How does an antibody grip a patch of exposed leucine, isoleucine and methionine that is bordered by polar side chains and the edge of a strand? The greasy groups need shelter from water, while any polar group buried along with them needs a new hydrogen-bonding partner. This is the problem posed by our site on HPr, a phosphocarrier protein from Clostridia.

Target sequence: MVKEKITVVNKSGIHMRPATELSKLAAGLSSDIKILSGGNEINPKSILILMSAGITKGTEIEVICEGETEEQDLKVLLEAIAGGLGEA

Starting antibody Fv: VH: EVQLVQSGAEVKKPGSSVKVSCKASGGTSSAVEVSWVRQAPGQGLEWMGGIDTILDIPNYAQKFQGRVTITADESTSTAYMELSSLRSEDTAVYYCARADYIGGRKGGLLDSWGQGTLVTVSS VL: NFMLTQPHSVSESPGKTVTISCTRSSGSFNSGALYWYQQRPGSAPTTVIYRADERPSGVPDRFSGSIDSSSNSASLTISGLKTEDEADYYCQSLDLSTNNLVFGGGTKLTVL

The two are predicted to dock like this:
């Protein structure tokens, strides 16, 4: 299991477009992936869940990956989030 | 404005299956999820499952796992719910509901409901 | 999953204010995943509150929602009650880890 904290940079947080990008990316990875935010465990492989989670600009989230490719998958997710999920 | 139109009422025998359709028409919003919710006579709302229409990934309530199949056909803007091994307690009105998203607006309309489909299971 | 508990029925006179509670059995409410629906007899539900306290277009501002974290309870408040508000009201939340929807048992509002 690997994990790392990261701050969301999107001006409107994780709304439809970044939620779609993140969930598509997460769904294509083989790790078990969880996001911790505001005391909640969030399944990032669902667009509806991501939009419902209340993740706004400046929110610190923790990305957790577990599986055979966990280190590479975490790196891919963190780079996408830092890059603004298609909005940066 | 999106409207969800469901297929018509059905009368089924125990042990058979039913497939209810839910077609979206009008509006320009994109669906995020289609959920299926049923309501037995005089009872409350019961979630059966749904499908993420962008990722094409269904999710089912444990009570219905193994009996329900939810699919979506993007080309016709139609979702389907199939319930097998019907029993008399499956008599209910079956609703589809969509979580629609209107581009980035806080508080946008994420939800539209179909008119309901009465399924009666009788011997 | 958690359960959502609502009173079976509430009643109040026209022009008054009513509050319908929705208590979550375990874990905390997430305001982004809390909805209220109105259902009149013979009709499909319609959304009156989403994201705990936001109103869809066309819903009067006399409908409001809130969360009280100390009691782990959500509330739908309807002020200036009108006879057309007589309906069943459901709270609904989302289990963010499983994407399961959870409905409350519903509350029948009678306007006397």
């Amino acid at each position: 299991m690997v994990k790392e904290k990261i701050t969301v940079v999107n001006k409107s947080g994780i709304h439809m477009r970044p939620a779609t990008e993140l969930s598509k990316l997460a769904a294509g990875l083989s790790s078990d992936i969880k996001i911790l935010s505001g005391g909640n465990e969030i399944n990032p492989k669902s667009i509806l869940i991501l939009m419902s989670a209340g993740i706004t600009k400046g929110t610190e989230i923790e990305v957790i990956c577990e599986g055979e490719t966990e280190e590479q998958d975490l790196k891919v997710l963190l780079e996408a989030i830092a890059g603004g999920l298609g909005e940066a | 404005e999106v409207q969800l139109v469901q297929s018509g009422a059905e009368v089924k025998k125990p042990g058979s299956s039913v497939k209810v359709s839910c077609k979206a028409s009008g509006g320009t919003s994109s669906a995020v999820e289609v959920s299926w919710v049923r309501q037995a006579p005089g009872q409350g709302l019961e979630w059966m499952g749904g499908i993420d229409t962008i990722l094409d990934i269904p999710n089912y309530a444990q009570k219905f796992q193994g009996r329900v199949t939810i699919t979506a056909d993007e080309s016709t803007s139609t979702a389907y719910m199939e319930l097998s091994s019907l029993r008399s307690e499956d008599t209910a009105v079956y609703y589809c509901a969509r979580a629609d998203y209107i581009g980035g607006r806080k508080g946008g309309l994420l939800d539209s409901w179909g008119q309901g489909t009465l399924v009666t299971v009788s011997s | 999953n958690f359960m959502l508990t609502q009173p079976h029925s509430v009643s109040e006179s026209p022009g008054k204010t009513v509050t319908i509670s929705c208590t979550r059995s375990s874990g905390s409410f997430n305001s982004g995943a809390l909805y209220w629906y109105q259902q009149r007899p013979g009709s499909a539900p319609t959304t009156v509150i989403y994201r705990a306290d936001e109103r869809p277009s066309g819903v009067p501002d006399r409908f409001s929602g809130s969360i009280d974290s100390s009691s782990n309870s959500a509330s739908l408040t309807i002020s200036g009650l009108k006879t057309e508000d007589e309906a069943d009201y459901y709270c609904q939340s989302l289990d963010l880890s499983t994407n399961n929807l959870v409905f409350g048992g519903g509350t029948k509002l009678t306007v006397l």

None of these antibodies has been made or tested, so every structure and binding effect here is a prediction. H: and L: mark the antibody's heavy and light chains, each numbered sequentially, and target residues have no prefix.

At the start, the heavy chain covers Met16, Ser23, Lys24, Ile47, Leu48 and Met51, while CDR-L3 spans the Asn40 to Asn43 stretch and the helix carrying Ile49. Each round alters the working design, the best so far, and only improvements are carried forward.

## Round 1: CDR-H2 and CDR-L2

What does H:Asp52Thr + L:Arg51Leu do? The modelled interaction gets much weaker, and no reliable binding arrangement emerges. H:Asp52 only grazes Ser46 and Ile47 beforehand, and L:Arg51 has no consistent partner, so the contacts explain little. Either residue might support the shape of its loop.

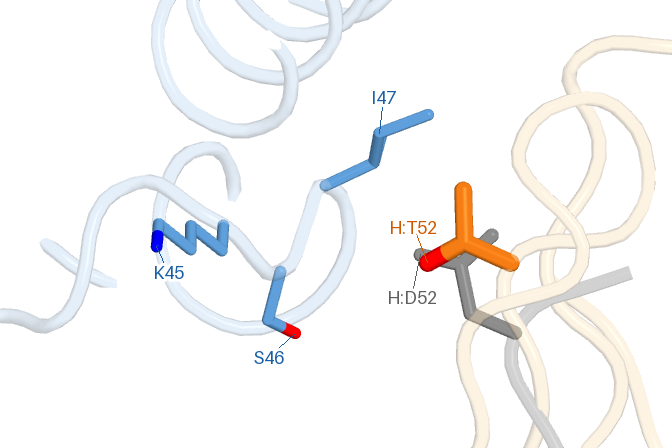
H:Asp52Thr beside Lys45, Ser46 and Ile47, with the old side chain gray, the new one orange and target residues blue. Only one of the repeated predictions is pictured each time, with dashes for its possible hydrogen bonds; the description keeps to bonds found in a majority of the models.

## Round 2: Glutamine and arginine

How does H:Ile54Gln + L:Leu96Arg fare? It greatly weakens the modelled interaction, leaving the antibody's placement uncertain. H:Ile54 originally rests on Ile47, and L:Leu96 lies among Asn40, Ile42, Ile49 and Ala53. Burying a polar amide or a charge in such mostly nonpolar surroundings is probably costly.

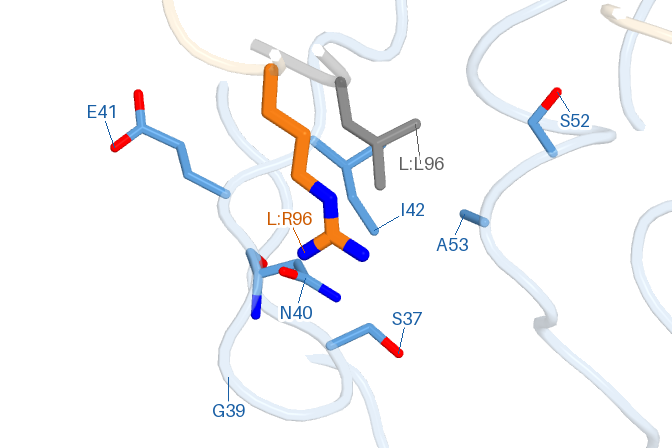
L:Leu96Arg, overlaid on the earlier pose, near Asn40, Ile42 and Ala53.

## Round 3: Tyrosine and histidine

What about rings at the same positions, with H:Ile54Tyr + L:Leu96His? Again the modelled interaction is far weaker, with no dependable structure. Tyrosine may be too bulky beside Ile47, or histidine too polar for Ile42 and Ile49, but the pair cannot tell us which.

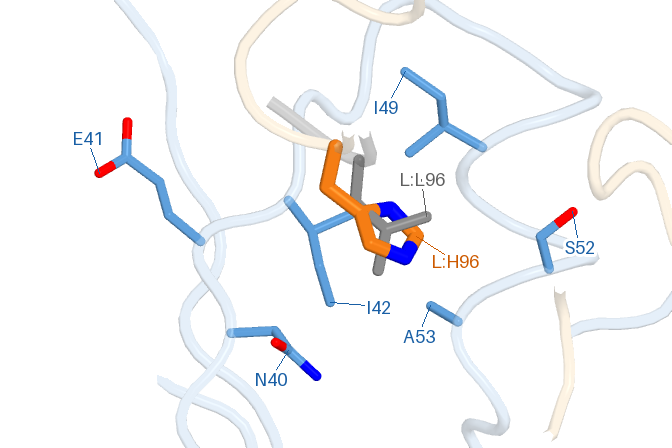
L:Leu96His, overlaid on the earlier pose, near Ile42, Ile49 and Ala53.

## Round 4: Proline and phenylalanine

Where does L:Gly32Pro + L:Leu96Phe take us? The modelled interaction gets much stronger, and this becomes the working design.

L:Phe96 keeps leucine's four packing partners and its backbone hydrogen bond to Asn43, and also reaches Ser52. L:Pro32 brushes Gly54, where glycine brushed Ser52. Nearby, L:Asn30 gains a hydrogen bond to the Gly38 backbone, and L:Asn99 settles against Asn43. The larger nonpolar ring plausibly fills the space better while proline steadies CDR-L1, though neither can be credited alone.

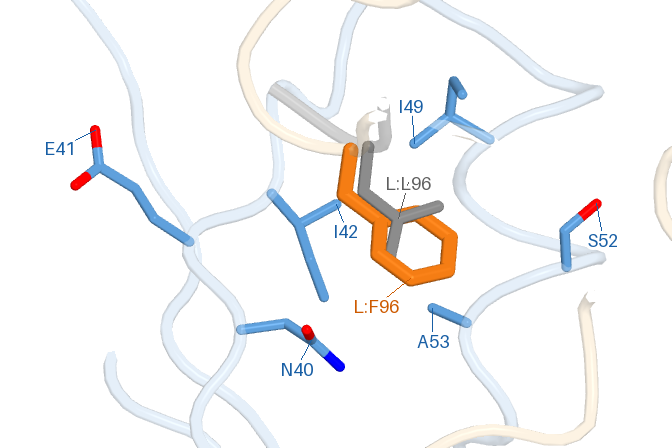
L:Leu96Phe among Asn40, Ile42, Ile49, Ser52 and Ala53.

## Round 5: Proline in CDR-H3

What follows from H:Lys106Pro? The modelled interaction is essentially unchanged, so lysine stays. Proline lies against Met51, whereas lysine has no lasting contact. An added contact need not bring a net gain.

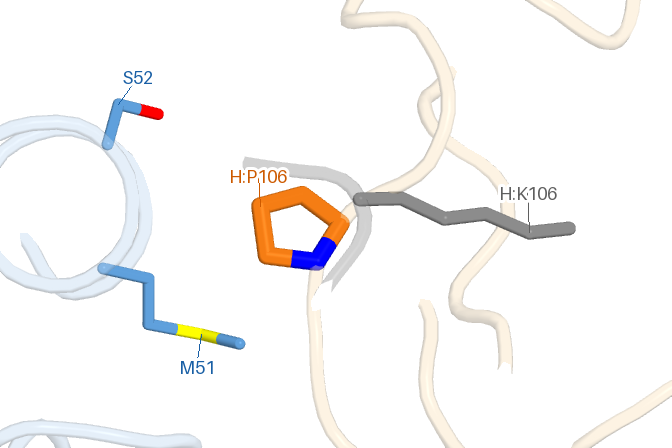
H:Lys106Pro beside Met51 and Ser52.

## Round 6: Aspartate and leucine in CDR-L3

Suppose we make L:Leu94Asp + L:Phe96Leu? A much weaker modelled interaction results, without a trustworthy pose. L:Leu94 normally covers Ile49, a poor neighbor for a carboxylate. Losing the ring at L:96 may add to the cost.

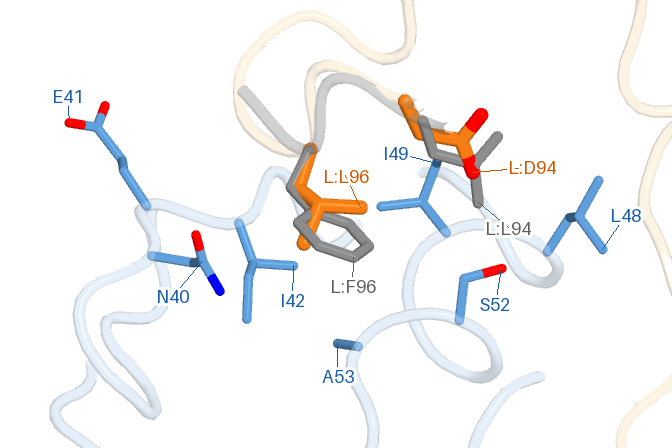
L:Leu94Asp + L:Phe96Leu near Ile42, Leu48 and Ile49.

## Round 7: Threonine in CDR-H3

What is the effect of H:Gly107Thr? The modelled interaction weakens sharply, and the complex cannot be placed with confidence. This glycine has no regular target contact to lose. Perhaps the loop needs its backbone freedom, or has no room for a branched side chain.

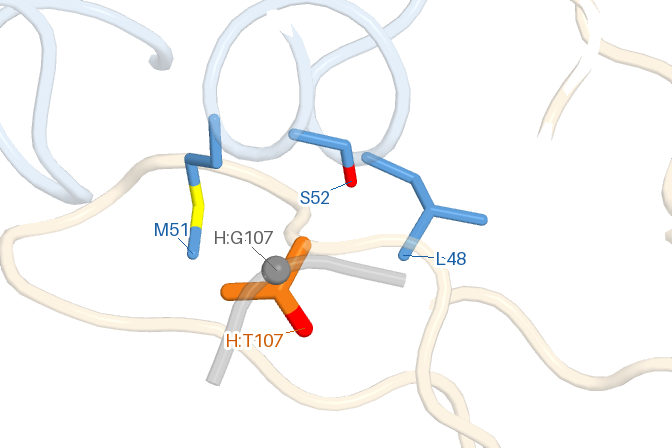
H:Gly107Thr, overlaid on the earlier pose, near Leu48, Met51 and Ser52.

## Round 8: An isomer of leucine

Which way does L:Leu94Ile move things? It makes the modelled interaction stronger and joins the working design. Both isomers sit against Ile49, but L:Pro32 now rests fully on Gly54, and L:Asn99 gains a hydrogen bond to the Asn43 backbone. Branching closer to the backbone may help seat the surrounding loops.

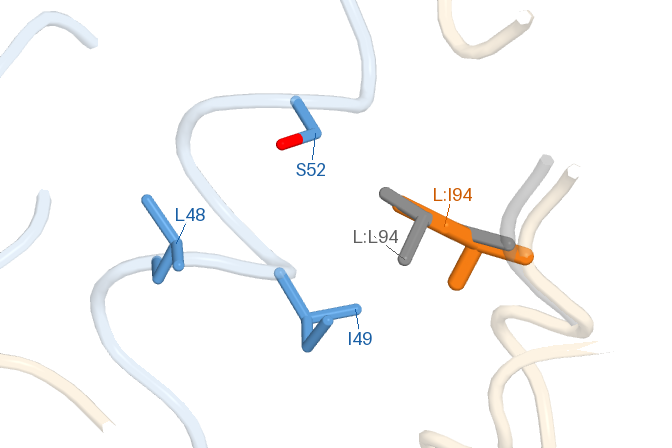
L:Leu94Ile beside Leu48, Ile49 and Ser52.

## Round 9: Glycine and leucine

What if two starting residues return, through L:Pro32Gly + L:Phe96Leu? The modelled interaction becomes far weaker. L:32 leaves Gly54, and L:96 no longer reaches Ser52. The hydrogen bonds from L:Asn30 to Gly38 and L:Asn99 to Asn43 vanish, as does the contact of H:Leu55 with Lys45. The proline and phenylalanine pair seems to organize more than its immediate surroundings.

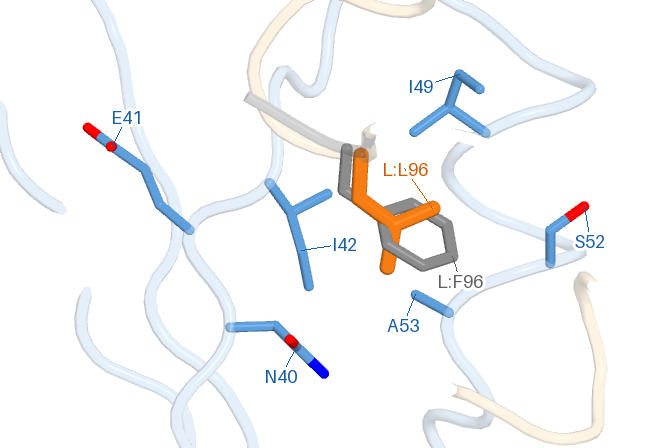
L:Phe96Leu among Asn40, Ile42, Ile49 and Ser52.

## Round 10: CDR-H2 and CDR-H3

How does the complex respond to H:Leu55Thr + H:Ile102Leu? Its modelled interaction gets much weaker. H:Leu55 spans Ser23, Lys24, Lys45 and Ile47, while the shorter threonine reaches only Ser23. Neither residue at H:102 steadily touches the target, so lost packing at H:55 is the likelier cause, though it is not isolated.

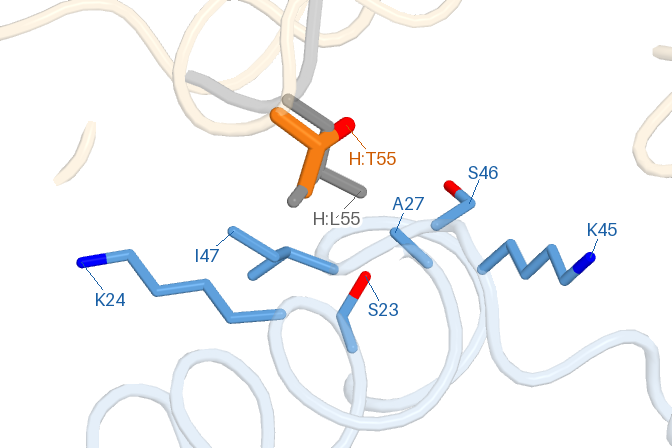
H:Leu55Thr near Ser23, Lys24, Lys45 and Ile47.

## Round 11: Two heavy-chain aromatics

And H:Val32Phe + H:Leu55Trp? The modelled interaction is greatly weakened, and no convincing pose remains. Valine already meets Ile47 and Leu48, and leucine nestles among four target residues. The replacements are still hydrophobic, so excess bulk at one or both positions is a reasonable guess.

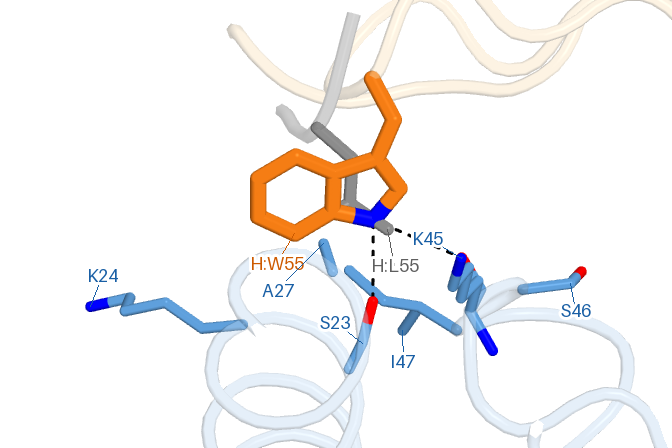
H:Leu55Trp near Ser23, Lys24, Lys45 and Ile47.

## Round 12: Tyrosine and glutamate

What comes of H:Leu109Tyr + L:Asn99Glu? We get a far weaker modelled interaction. Tyrosine gives up leucine's contact with Leu48, which also loses H:Val32 and H:Ala99. Glutamate still hydrogen-bonds to Asn43, but no longer to its backbone, and it leaves Ser46. New heavy-chain contacts with Met16 and Thr20 apparently cannot compensate.

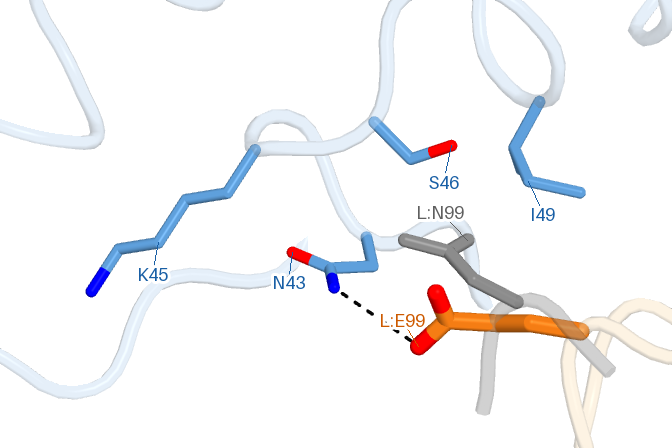
L:Asn99Glu beside Asn43, Ser46 and Ile49.

## Round 13: Positions L:96 and L:99

What would you expect from L:Phe96Leu + L:Asn99Asp? The modelled interaction weakens greatly, and its geometry becomes uncertain. Aspartate has asparagine's shape but lacks its hydrogen-bond donor, which may be needed at the Asn43 backbone. The ring that reaches Ser52 goes too, so the cause may be shared.

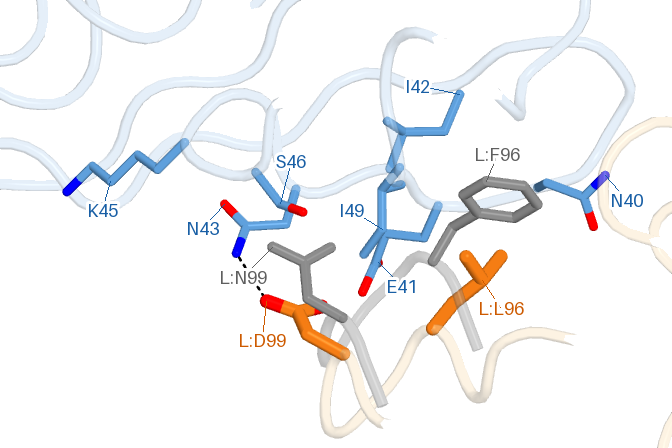
L:Phe96Leu + L:Asn99Asp near Ile42, Asn43, Ser46 and Ile49.

## Round 14: Histidine in CDR-L1

How does L:Tyr35His turn out? It leaves the modelled interaction much weaker. Tyrosine only skims Ser52, and histidine holds no contact. Although the H:Gly108 backbone gains a hydrogen bond to Ser52, H:Leu109 loses Leu48 and L:Asn30 loses its bond to Gly38. The tyrosine may brace loops from both chains.

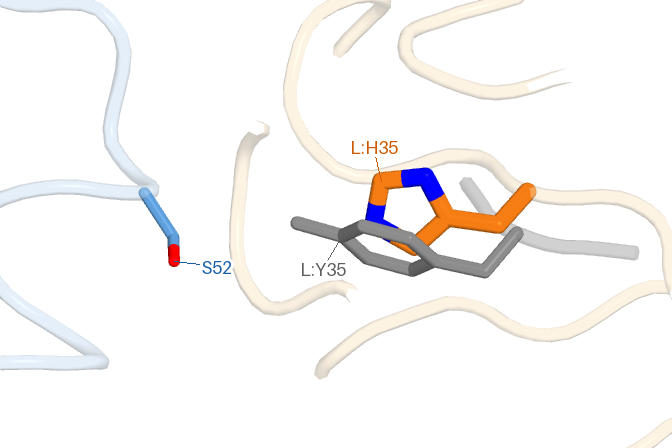
L:Tyr35His beside Ser52.

## Round 15: Alanine and glutamate

What happens with H:Glu33Ala + H:Tyr101Glu? The modelled interaction gets stronger, and both substitutions enter the working design.

Packing dwindles to a light touch between H:33 and Leu48, and between H:101 and Met16. H:Arg105 moves onto Met16, while H:Val32 loses Ile47 and H:Ala99 loses Leu48. These contacts do not readily explain the gain. Removing a charge from beside Leu48 may help, but neither substitution is tried alone.

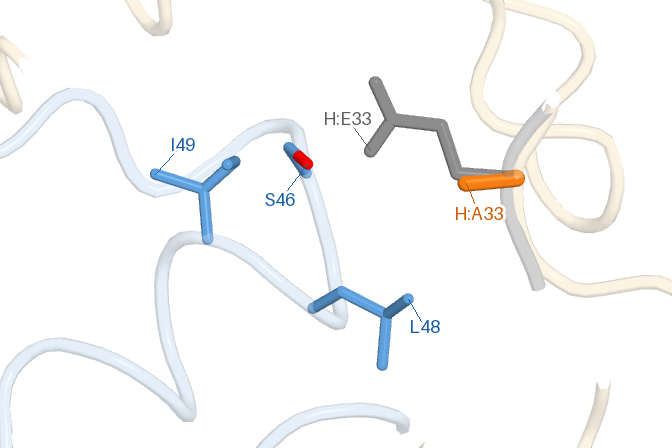
H:Glu33Ala near Ser46, Leu48 and Ile49.

## Round 16: Glycine and leucine in a new background

With the heavy chain altered, what does L:Pro32Gly + L:Phe96Leu do now? Once more the modelled interaction gets far weaker. Packing against Gly54 and Ser52 recedes and the antibody shifts. H:Val32 and H:Ala33 pick up nonpolar contacts, but H:Leu55 loses Lys45, H:Arg105 loses Met16, and L:Asn30 loses its bond to Gly38. The pair appears to matter in this background too.

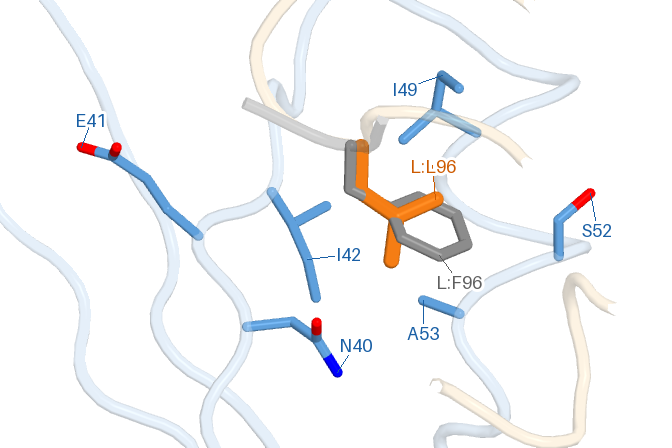
L:Phe96Leu among Ile42, Ile49, Ser52 and Ala53.

## Round 17: Phenylalanine and tryptophan

Where does H:Asp52Phe + L:Leu101Trp lead? To a much weaker modelled interaction. H:Asp52 by now hydrogen-bonds to the Ile47 backbone, and phenylalanine trades that bond for packing against Leu48 and Met51. Tryptophan loses leucine's faint touch on Ile49.

The antibody shifts, gaining contacts with Met16, Gly54 and Thr56 but pulling H:Ile54 off Ile47, H:Val32 off Leu48 and H:Leu55 off Ser23. The added bulk probably displaces a better-fitting arrangement.

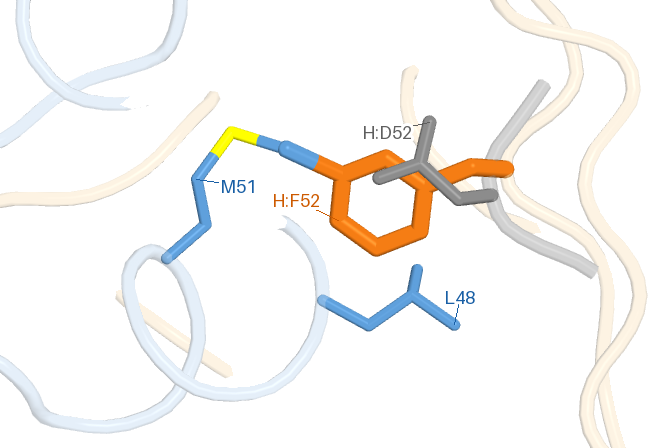
H:Asp52Phe near Leu48 and Met51, with the earlier antibody overlaid on the new pose.

## What this target asks of a binder

The best design comes from round 15 and carries H:Glu33Ala + H:Tyr101Glu + L:Gly32Pro + L:Leu94Ile + L:Leu96Phe. Its modelled interaction is much stronger than that of the starting antibody.

Final sequence: VH: EVQLVQSGAEVKKPGSSVKVSCKASGGTSSAVAVSWVRQAPGQGLEWMGGIDTILDIPNYAQKFQGRVTITADESTSTAYMELSSLRSEDTAVYYCARADEIGGRKGGLLDSWGQGTLVTVSS VL: NFMLTQPHSVSESPGKTVTISCTRSSGSFNSPALYWYQQRPGSAPTTVIYRADERPSGVPDRFSGSIDSSSNSASLTISGLKTEDEADYYCQSIDFSTNNLVFGGGTKLTVL

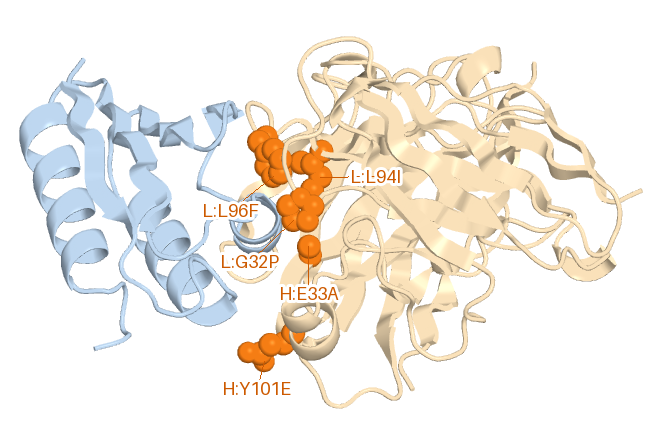
The whole final complex, with HPr pale blue, the antibody pale orange and side chains that differ from the start as orange spheres.

On the light chain, the predictions favor a nonpolar ring at L:96 against Ile42, Ile49 and Ala53, paired with proline at L:32 against Gly54. They prefer isoleucine to leucine at L:94, beside Ile49. Around this core, the neutral amides of L:Asn30 and L:Asn99 bond to the backbone at Gly38 and Asn43, while the CDR-L3 backbone pairs with Glu41 and Asn43.

On the heavy chain, they favor moderately sized aliphatic side chains: H:Val32 and H:Leu109 on Leu48, and H:Ile54 and H:Leu55 around Ile47. They also favor keeping H:Asp52 at the Ile47 backbone, and combining alanine at H:33 with glutamate at H:101.

The predictions argue against charged or polar groups in the nonpolar core, acids at L:99, and large rings at the heavy-chain positions surrounding Ile47 and Leu48, although these lessons come from paired substitutions. They also counsel keeping H:Gly107 and L:Tyr35, which hardly meet the target, yet where a single substitution is enough to make the modelled interaction much weaker.